Engineer: The target is a YwbE family protein: MPTNNHDNPEPPKKSEIKPGSAVWIIEKENYGTDKYKQGVVKEILSPGGAHPRGIKVRLTDGTVGRVQWMAE

The starting binder is a nanobody, numbered sequentially along its chain: EVQLVESGGGLVQPGGSLTLSCAASGFTVSSYLMAWYRQAPGKKRELVAYIGPRGTTYYMKSVKGRFTISRDNAKNSVYLQMNSLRAEDTAVYYCAAFDTRRRRGYWGQGTLVTVSS

Predicted starting complex, target first:
């Protein structure tokens, strides 16, 4: 059933992300909006394997944000 | 079964206009981040525009002001209106969808846009 799911999205886990992965991120200033950025992961910044807001990464252009979707 | 079917590509002169359509089935476009990408020969695929589930739009710098992404929920479709077309807009254009529950996107087969005199 494609009815709206009122739970938060389940973002990708750390094990699903590597340098070179294409991802959609949300920057902290944009939490609660649908303002996303697509880019390529340069490095993974989160110490844990999962996070409710998504794994924190730095993109190749230097932008830092939390992964919401894989863009592959 | 998710499907995305692009249409509306073709040959157009510089300065012309073209409307690309993306018809979706198997999901509701209003629940997804919907995007247009393009790939010119010998180049990497690049994000052109997106429309988020809450209606936020984004455009790459070179198309901003010339292209408009829109969504028609009744037809479960997304469009890319392309105005003031230039030779550098020549590419295969792909529709893509990214849902909140899956970790990868769905992609259409693409539609060719050629801008040439």
């Amino acid at each position: 059933m494609p009815t709206n799911n009122h739970d938060n999205p389940e973002p990708p886990k750390k094990s699903e992300i590597k340098p070179g992965s294409a991802v959609w991120i949300i920057e902290k200033e944009n939490y609660g909006t649908d303002k996303y950025k697509q880019g390529v992961v340069k490095e993974i910044l989160s110490p844990g394997g999962a996070h409710p807001r998504g794994i924190k990464v730095r993109l190749t252009d230097g932008t830092v944000g939390r992964v919401q979707w894989m863009a592959e | 079964e998710v499907q995305l079917v692009e249409s509306g590509g073709g040959l157009v002169q510089p300065g012309g206009s073209l409307t690309l359509s993306c018809a979706a089935s198997g999901f509701t476009v209003s629940s997804y981040l919907m995007a247009w990408y393009r790939q010119a020969p010998g180049k990497k695929r690049e994000l052109v525009a997106y429309i988020g589930p809450r209606g936020t739009t984004y455009y790459m710098k070179s198309v901003k002001g010339r292209f408009t992404i829109s969504r028609d929920n009744a037809k479960n479709s997304v469009y890319l209106q392309m105005n003031s077309l230039r030779a550098e807009d020549t590419a295969v254009y792909y529709c893509a969808a990214f849902d909140t529950r899956r970790r990868r996107g769905y992609w259409g087969q693409g539609t060719l846009v050629t801008v040439s005199s």

Where do they meet?

Analyst: The binder's Leu33, Leu47, Tyr50 and Phe98 cover an aromatic patch formed by the target's Trp24, Tyr36 and Trp69. CDR2 hydrogen-bonds to a target loop around Asp34, and framework Tyr37 to target Gln38. All structures and binding outcomes here are computed, and none is measured.

Engineer: Call the best design so far the reference. In CDR3, Arg103Ala removes a side chain that lies against target Pro12 and forms a salt bridge with Glu16. Is that a gain or a loss?

Analyst: Seemingly neither, as predicted binding is about the same. Ala103 keeps the Pro12 contact and a backbone hydrogen bond to target Met70, so the lost salt bridge appears to contribute little. The reference stays.

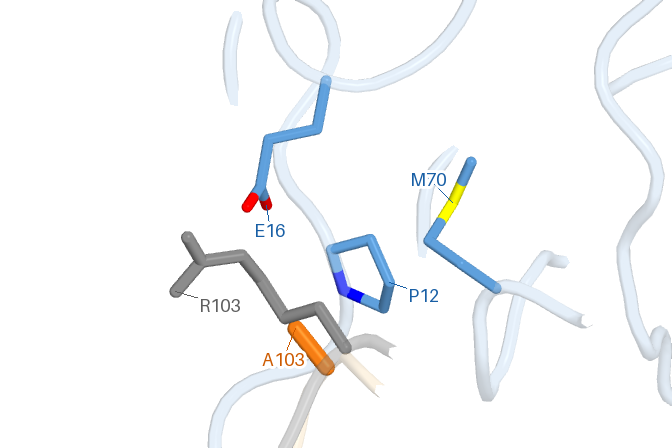
Arg103Ala, with the old side chain in gray, the new one in orange, and target Pro12, Glu16 and Met70 in blue. These views use one predicted model apiece and draw its polar contacts as dashes; the text follows the consensus of the predictions, so the two can differ.

Engineer: Tyr50 in CDR2 rests on target Trp24 and Tyr36 and hydrogen-bonds to the Tyr36 backbone. I only have budget for improvements. Does Tyr50Phe qualify?

Analyst: It doesn't; predicted binding goes down. The mutant has no reliable pose, but phenylalanine lacks only the hydroxyl, which suggests that the hydrogen bond matters.

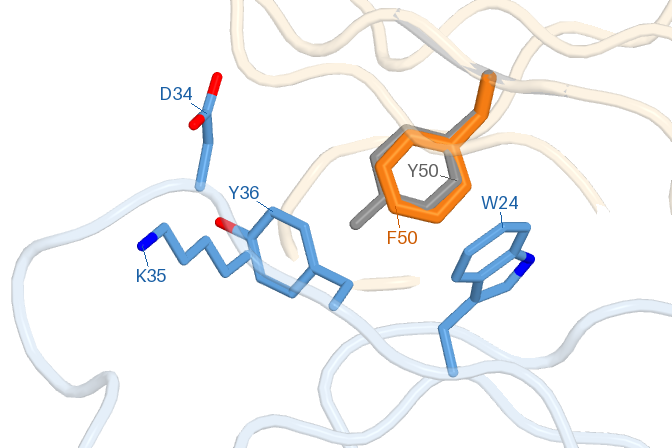
Tyr50Phe overlaid on the reference pose, with target Trp24 and Tyr36.

Engineer: Tyr50Lys with Thr56Lys changes that tyrosine and a CDR2 threonine that hydrogen-bonds to target Asp34 and touches Lys35. Is the target held more firmly?

Analyst: No, less firmly in the prediction, and the binder's placement is uncertain. Losing the ring, losing the threonine hydroxyl or adding positive charge near target Lys35 could each contribute.

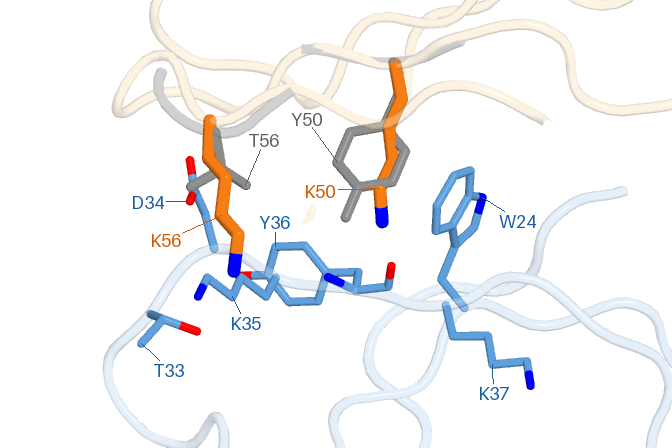
Tyr50Lys and Thr56Lys overlaid on the reference pose, with target Trp24, Asp34, Lys35 and Tyr36.

Engineer: Tyr50Ile comes with Arg104Val, at a CDR3 residue that only grazes target Met70. True or false: binding changes very little.

Analyst: False; modelled binding deteriorates, with no dependable pose. Isoleucine is hydrophobic but offers the aromatic patch neither a ring nor a hydroxyl. That may explain it, though the valine's share is unknown.

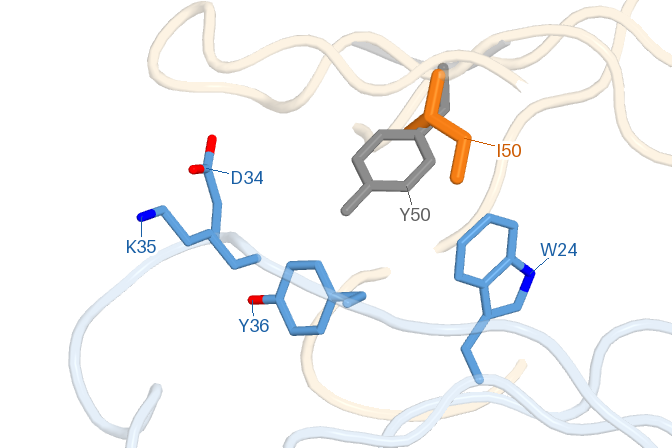
Tyr50Ile overlaid on the reference pose, with target Trp24 and Tyr36.

Engineer: Gly52 in CDR2 just brushes target Asp34. Is Gly52Asp a gain or a loss?

Analyst: A predicted loss. The new contacts are uncertain, but a carboxylate could repel Asp34, and any side chain might crowd this turn.

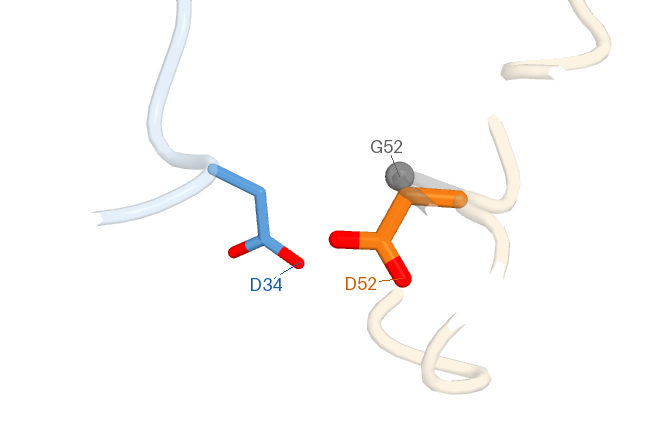
Gly52Asp beside target Asp34.

Engineer: Next door, binder Pro53 leans on target Asp34. Does Pro53Thr earn a place in the budget?

Analyst: It does; predicted binding rises sharply, and this mutant becomes the reference. The Thr53 backbone hydrogen-bonds to Asp34. Proline has no backbone NH, so the swap probably helps by supplying a donor to the loop around that carboxylate. Binder Arg103 also shifts, leaving target Pro12 and Glu16 to lie along Glu10 and Pro11 and bond to the Pro9 backbone.

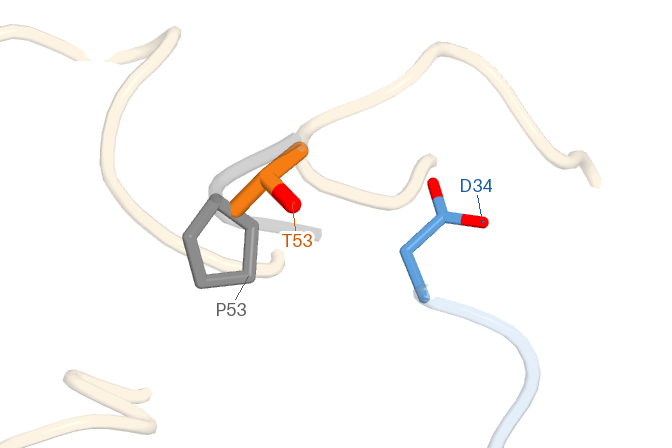
Pro53Thr beside target Asp34.

Engineer: Leu33 in CDR1 now contacts target Trp24, Tyr36 and Trp69, while Arg102 in CDR3 hardly reaches target Pro9. Does Leu33Ile with Arg102Trp give a firmer hold?

Analyst: No, a far weaker one is predicted, and no trustworthy pose emerges. Isoleucine branches closer to the backbone and may fit the aromatic patch poorly, or tryptophan may be too bulky at 102.

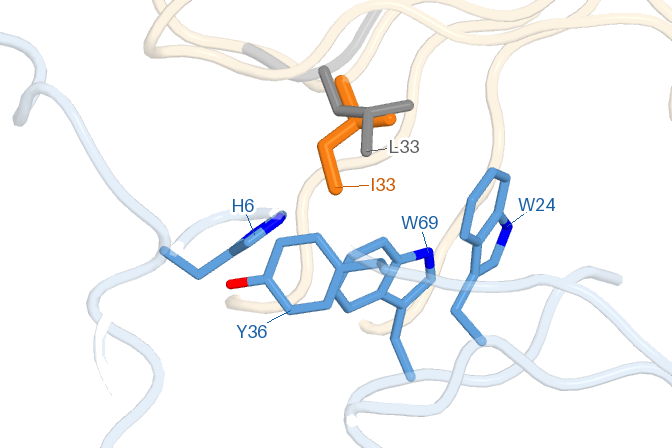
Leu33Ile with target His6, Trp24, Tyr36 and Trp69.

Engineer: Take Gly52Arg with Arg103Tyr. The glycine borders target Asp34, and the arginine bonds to target Pro9 and Gln68 while touching Glu10 and Pro11. True or false: little changes.

Analyst: False; computed binding falls steeply, leaving the pose unresolved. Position 52 has now fared badly with either charge, which hints at a need for glycine's size or flexibility. Losing Arg103's hydrogen bonds could also hurt.

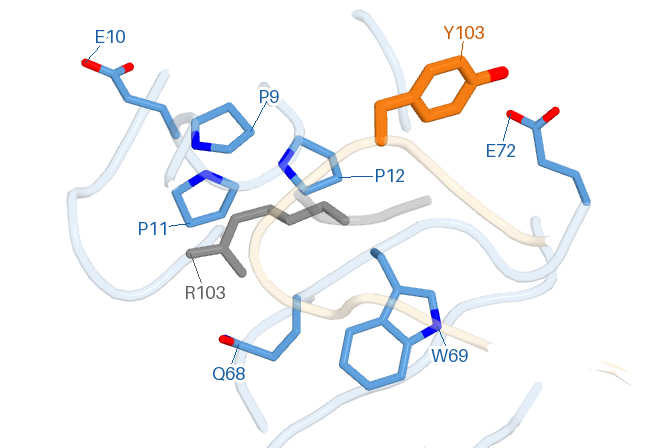
Arg103Tyr overlaid on the reference pose, with target Pro9, Glu10, Pro11 and Gln68.

Engineer: Arg54 in CDR2 hydrogen-bonds to the backbone of target Gly32. It also lies against Asp34 and bonds to it through its own backbone. Is Arg54Ser a gain or a loss?

Analyst: A loss, as modelled. Ser54 keeps the backbone bond and adds a side-chain bond to Asp34, but the Gly32 link disappears, as do the backbone bonds from binder Gly55 and Thr56 to Asp34. Arginine's long reach seems to keep the whole loop aligned.

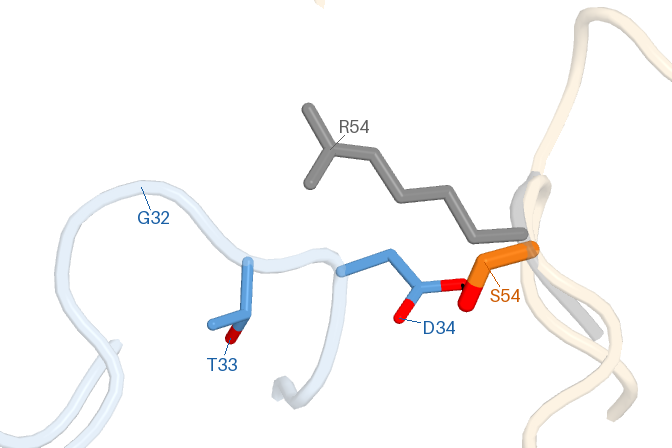
Arg54Ser with target Gly32, Thr33 and Asp34.

Engineer: Tyr50Phe returns, now alongside Thr53. The tyrosine still meets target Trp24 and Tyr36 and bonds to the latter's backbone. Does the swap qualify here?

Analyst: It doesn't; predicted binding drops a long way, again without a reliable pose. The extra bond to target Asp34 apparently cannot stand in for the hydroxyl.

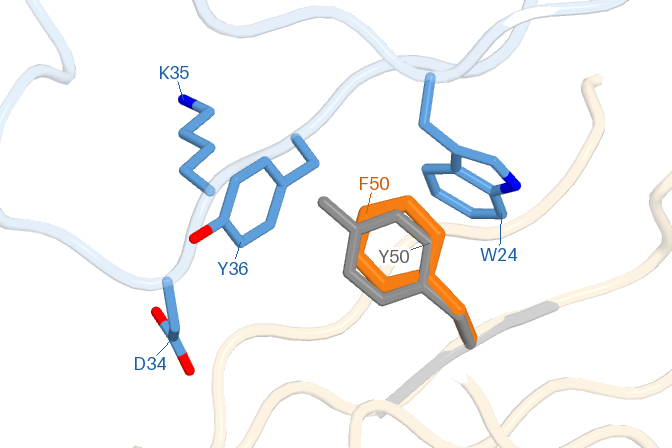
Tyr50Phe overlaid on the pose of the Thr53 reference, with target Trp24 and Tyr36.

Engineer: The backbone of Gly55 in CDR2 bonds to target Asp34, and Thr100 in CDR3 rests on target Trp69. Does Gly55Glu with Thr100Ile bind more firmly?

Analyst: No, it is expected to bind less firmly. Glu55 keeps the backbone bond, and Ile100 touches target Tyr36 as well as Trp69, so the contacts don't explain the decline. Repulsion between the glutamate and Asp34 is one possibility.

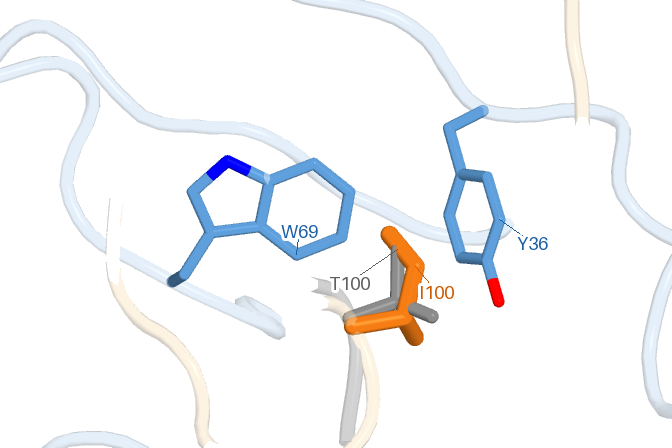
Thr100Ile with target Tyr36 and Trp69.

Engineer: Tyr50Arg replaces the ring on target Trp24 and Tyr36, while Arg101Gly removes a CDR3 side chain that skims target Asn4, Asp7, Asn8 and Pro9. True or false: the pair makes little difference.

Analyst: False; predicted binding is far worse, and the binder has no clear placement. Arginine probably cannot reproduce tyrosine's fit, though glycine might also loosen CDR3.

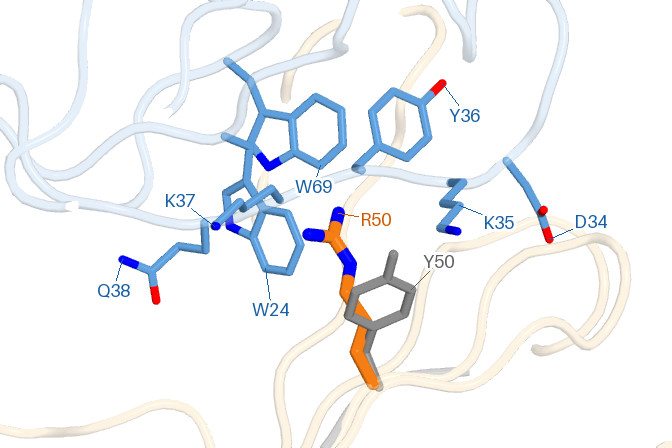
Tyr50Arg overlaid on the reference pose, with target Trp24, Tyr36, Gln38 and Trp69.

Engineer: Now Arg54Ser, at the link to target Gly32, is paired with Gly105Glu, at a CDR3 position with no lasting target contact. Gain or loss?

Analyst: A large predicted loss, with no pose to trust. The serine alone costs less, so the glutamate seems to add harm, perhaps by changing the shape of CDR3.

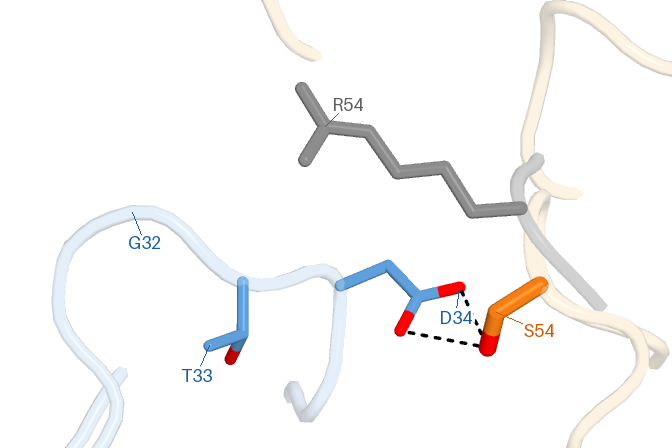
Arg54Ser with target Gly32, Thr33 and Asp34.

Engineer: Gly55Ile and Arg102Met change the glycine whose backbone bonds to target Asp34 and the arginine that grazes target Pro9. Is this mutant worth the budget?

Analyst: It is; computed binding improves greatly, making it the reference. Ile55 keeps the backbone bond, and Met102 settles against Pro9, whose nonpolar ring plausibly suits methionine. Binder Arg54 gains packing with target Thr33, and binder Thr56 with Asp34, while binder Leu33 loses touch with target Tyr36. Either swap, or both, could be responsible.

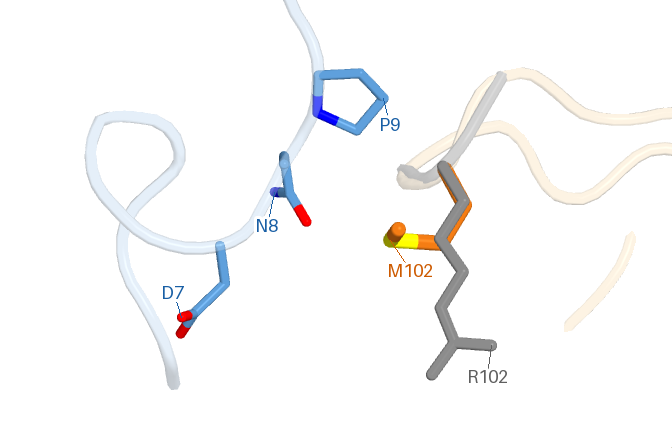
Arg102Met with target Asp7, Asn8 and Pro9.

Engineer: Tyr50Asp with Arg54Asn replaces the ring against target Trp24 and Tyr36 and the arginine spanning target Gly32, Thr33 and Asp34. Is the hold any firmer?

Analyst: No, it is predicted to be much weaker, and the contacts cannot be read reliably. Aspartate would put a charge against aromatic rings, and asparagine is probably too short to reach Gly32.

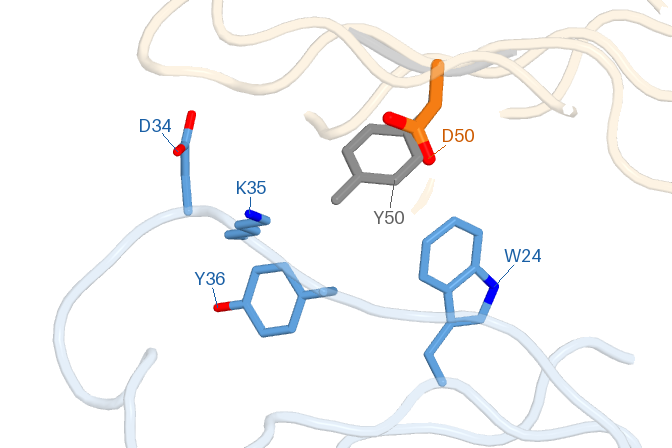
Tyr50Asp overlaid on the reference pose, with target Trp24 and Tyr36.

Engineer: Arg54His changes the same arginine, and Thr100Met a threonine now touching target Tyr36 and Trp69. True or false: together they leave binding much as it is.

Analyst: False; modelled binding deteriorates severely, with no settled pose. Histidine may lack arginine's reach, and methionine may crowd the aromatic patch, but their effects cannot be separated.

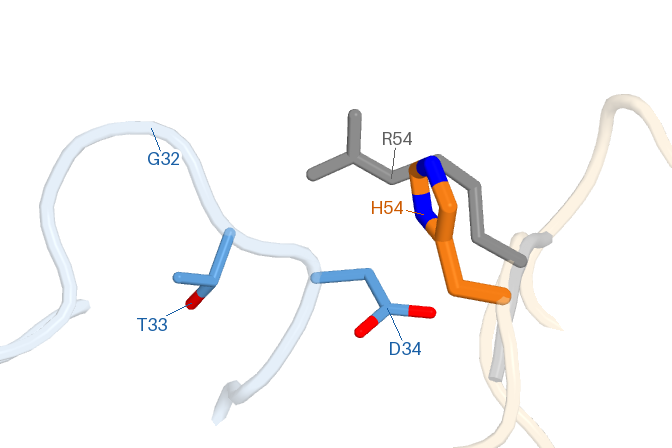
Arg54His with target Gly32, Thr33 and Asp34.

Engineer: Which design is best overall?

Analyst: The one carrying Pro53Thr, Gly55Ile and Arg102Met. It has a confidently modelled interface and is predicted to bind far better than the start. Its sequence is: EVQLVESGGGLVQPGGSLTLSCAASGFTVSSYLMAWYRQAPGKKRELVAYIGTRITTYYMKSVKGRFTISRDNAKNSVYLQMNSLRAEDTAVYYCAAFDTRMRRGYWGQGTLVTVSS

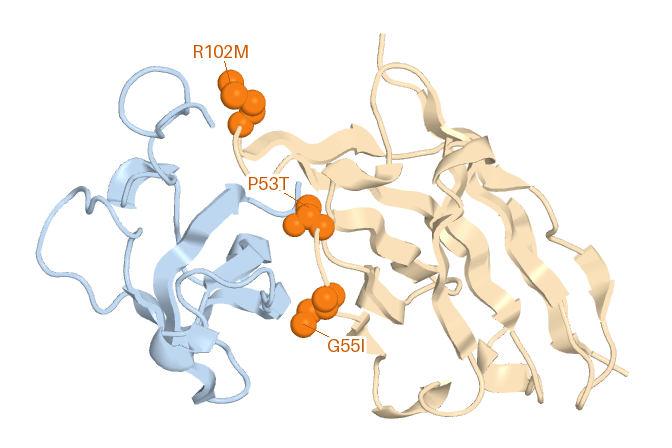
The final complex, with the target in pale blue, the binder in pale orange, and the Pro53Thr, Gly55Ile and Arg102Met side chains as orange spheres.

Engineer: What does this target want from a binder?

Analyst: The predictions favor a CDR2 whose backbone, from position 53 to 56, surrounds target Asp34 with hydrogen bonds. That means threonine over proline at 53, arginine at 54 to reach target Gly32, and Thr56 adding its hydroxyl, with glycine kept at 52.

On the aromatic patch they favor binder Tyr50, apparently for its hydroxyl as well as its ring, since every mutant replacing it fares worse. The binder's Leu33, Leu47, Phe98 and Thr100 supply the surrounding packing, and its Tyr37 bonds to target Trp24 and Gln38, though none of these is tested alone. Hydrophobic Ile55 and Met102 are favored as a pair, with Met102 and Arg103 lying along the target's proline-rich stretch near Pro9.

The predictions argue against shortening Arg54 or placing an acid near target Asp34. They also caution against choosing a swap for one added contact, because a new bond can come at the expense of those its neighbors make.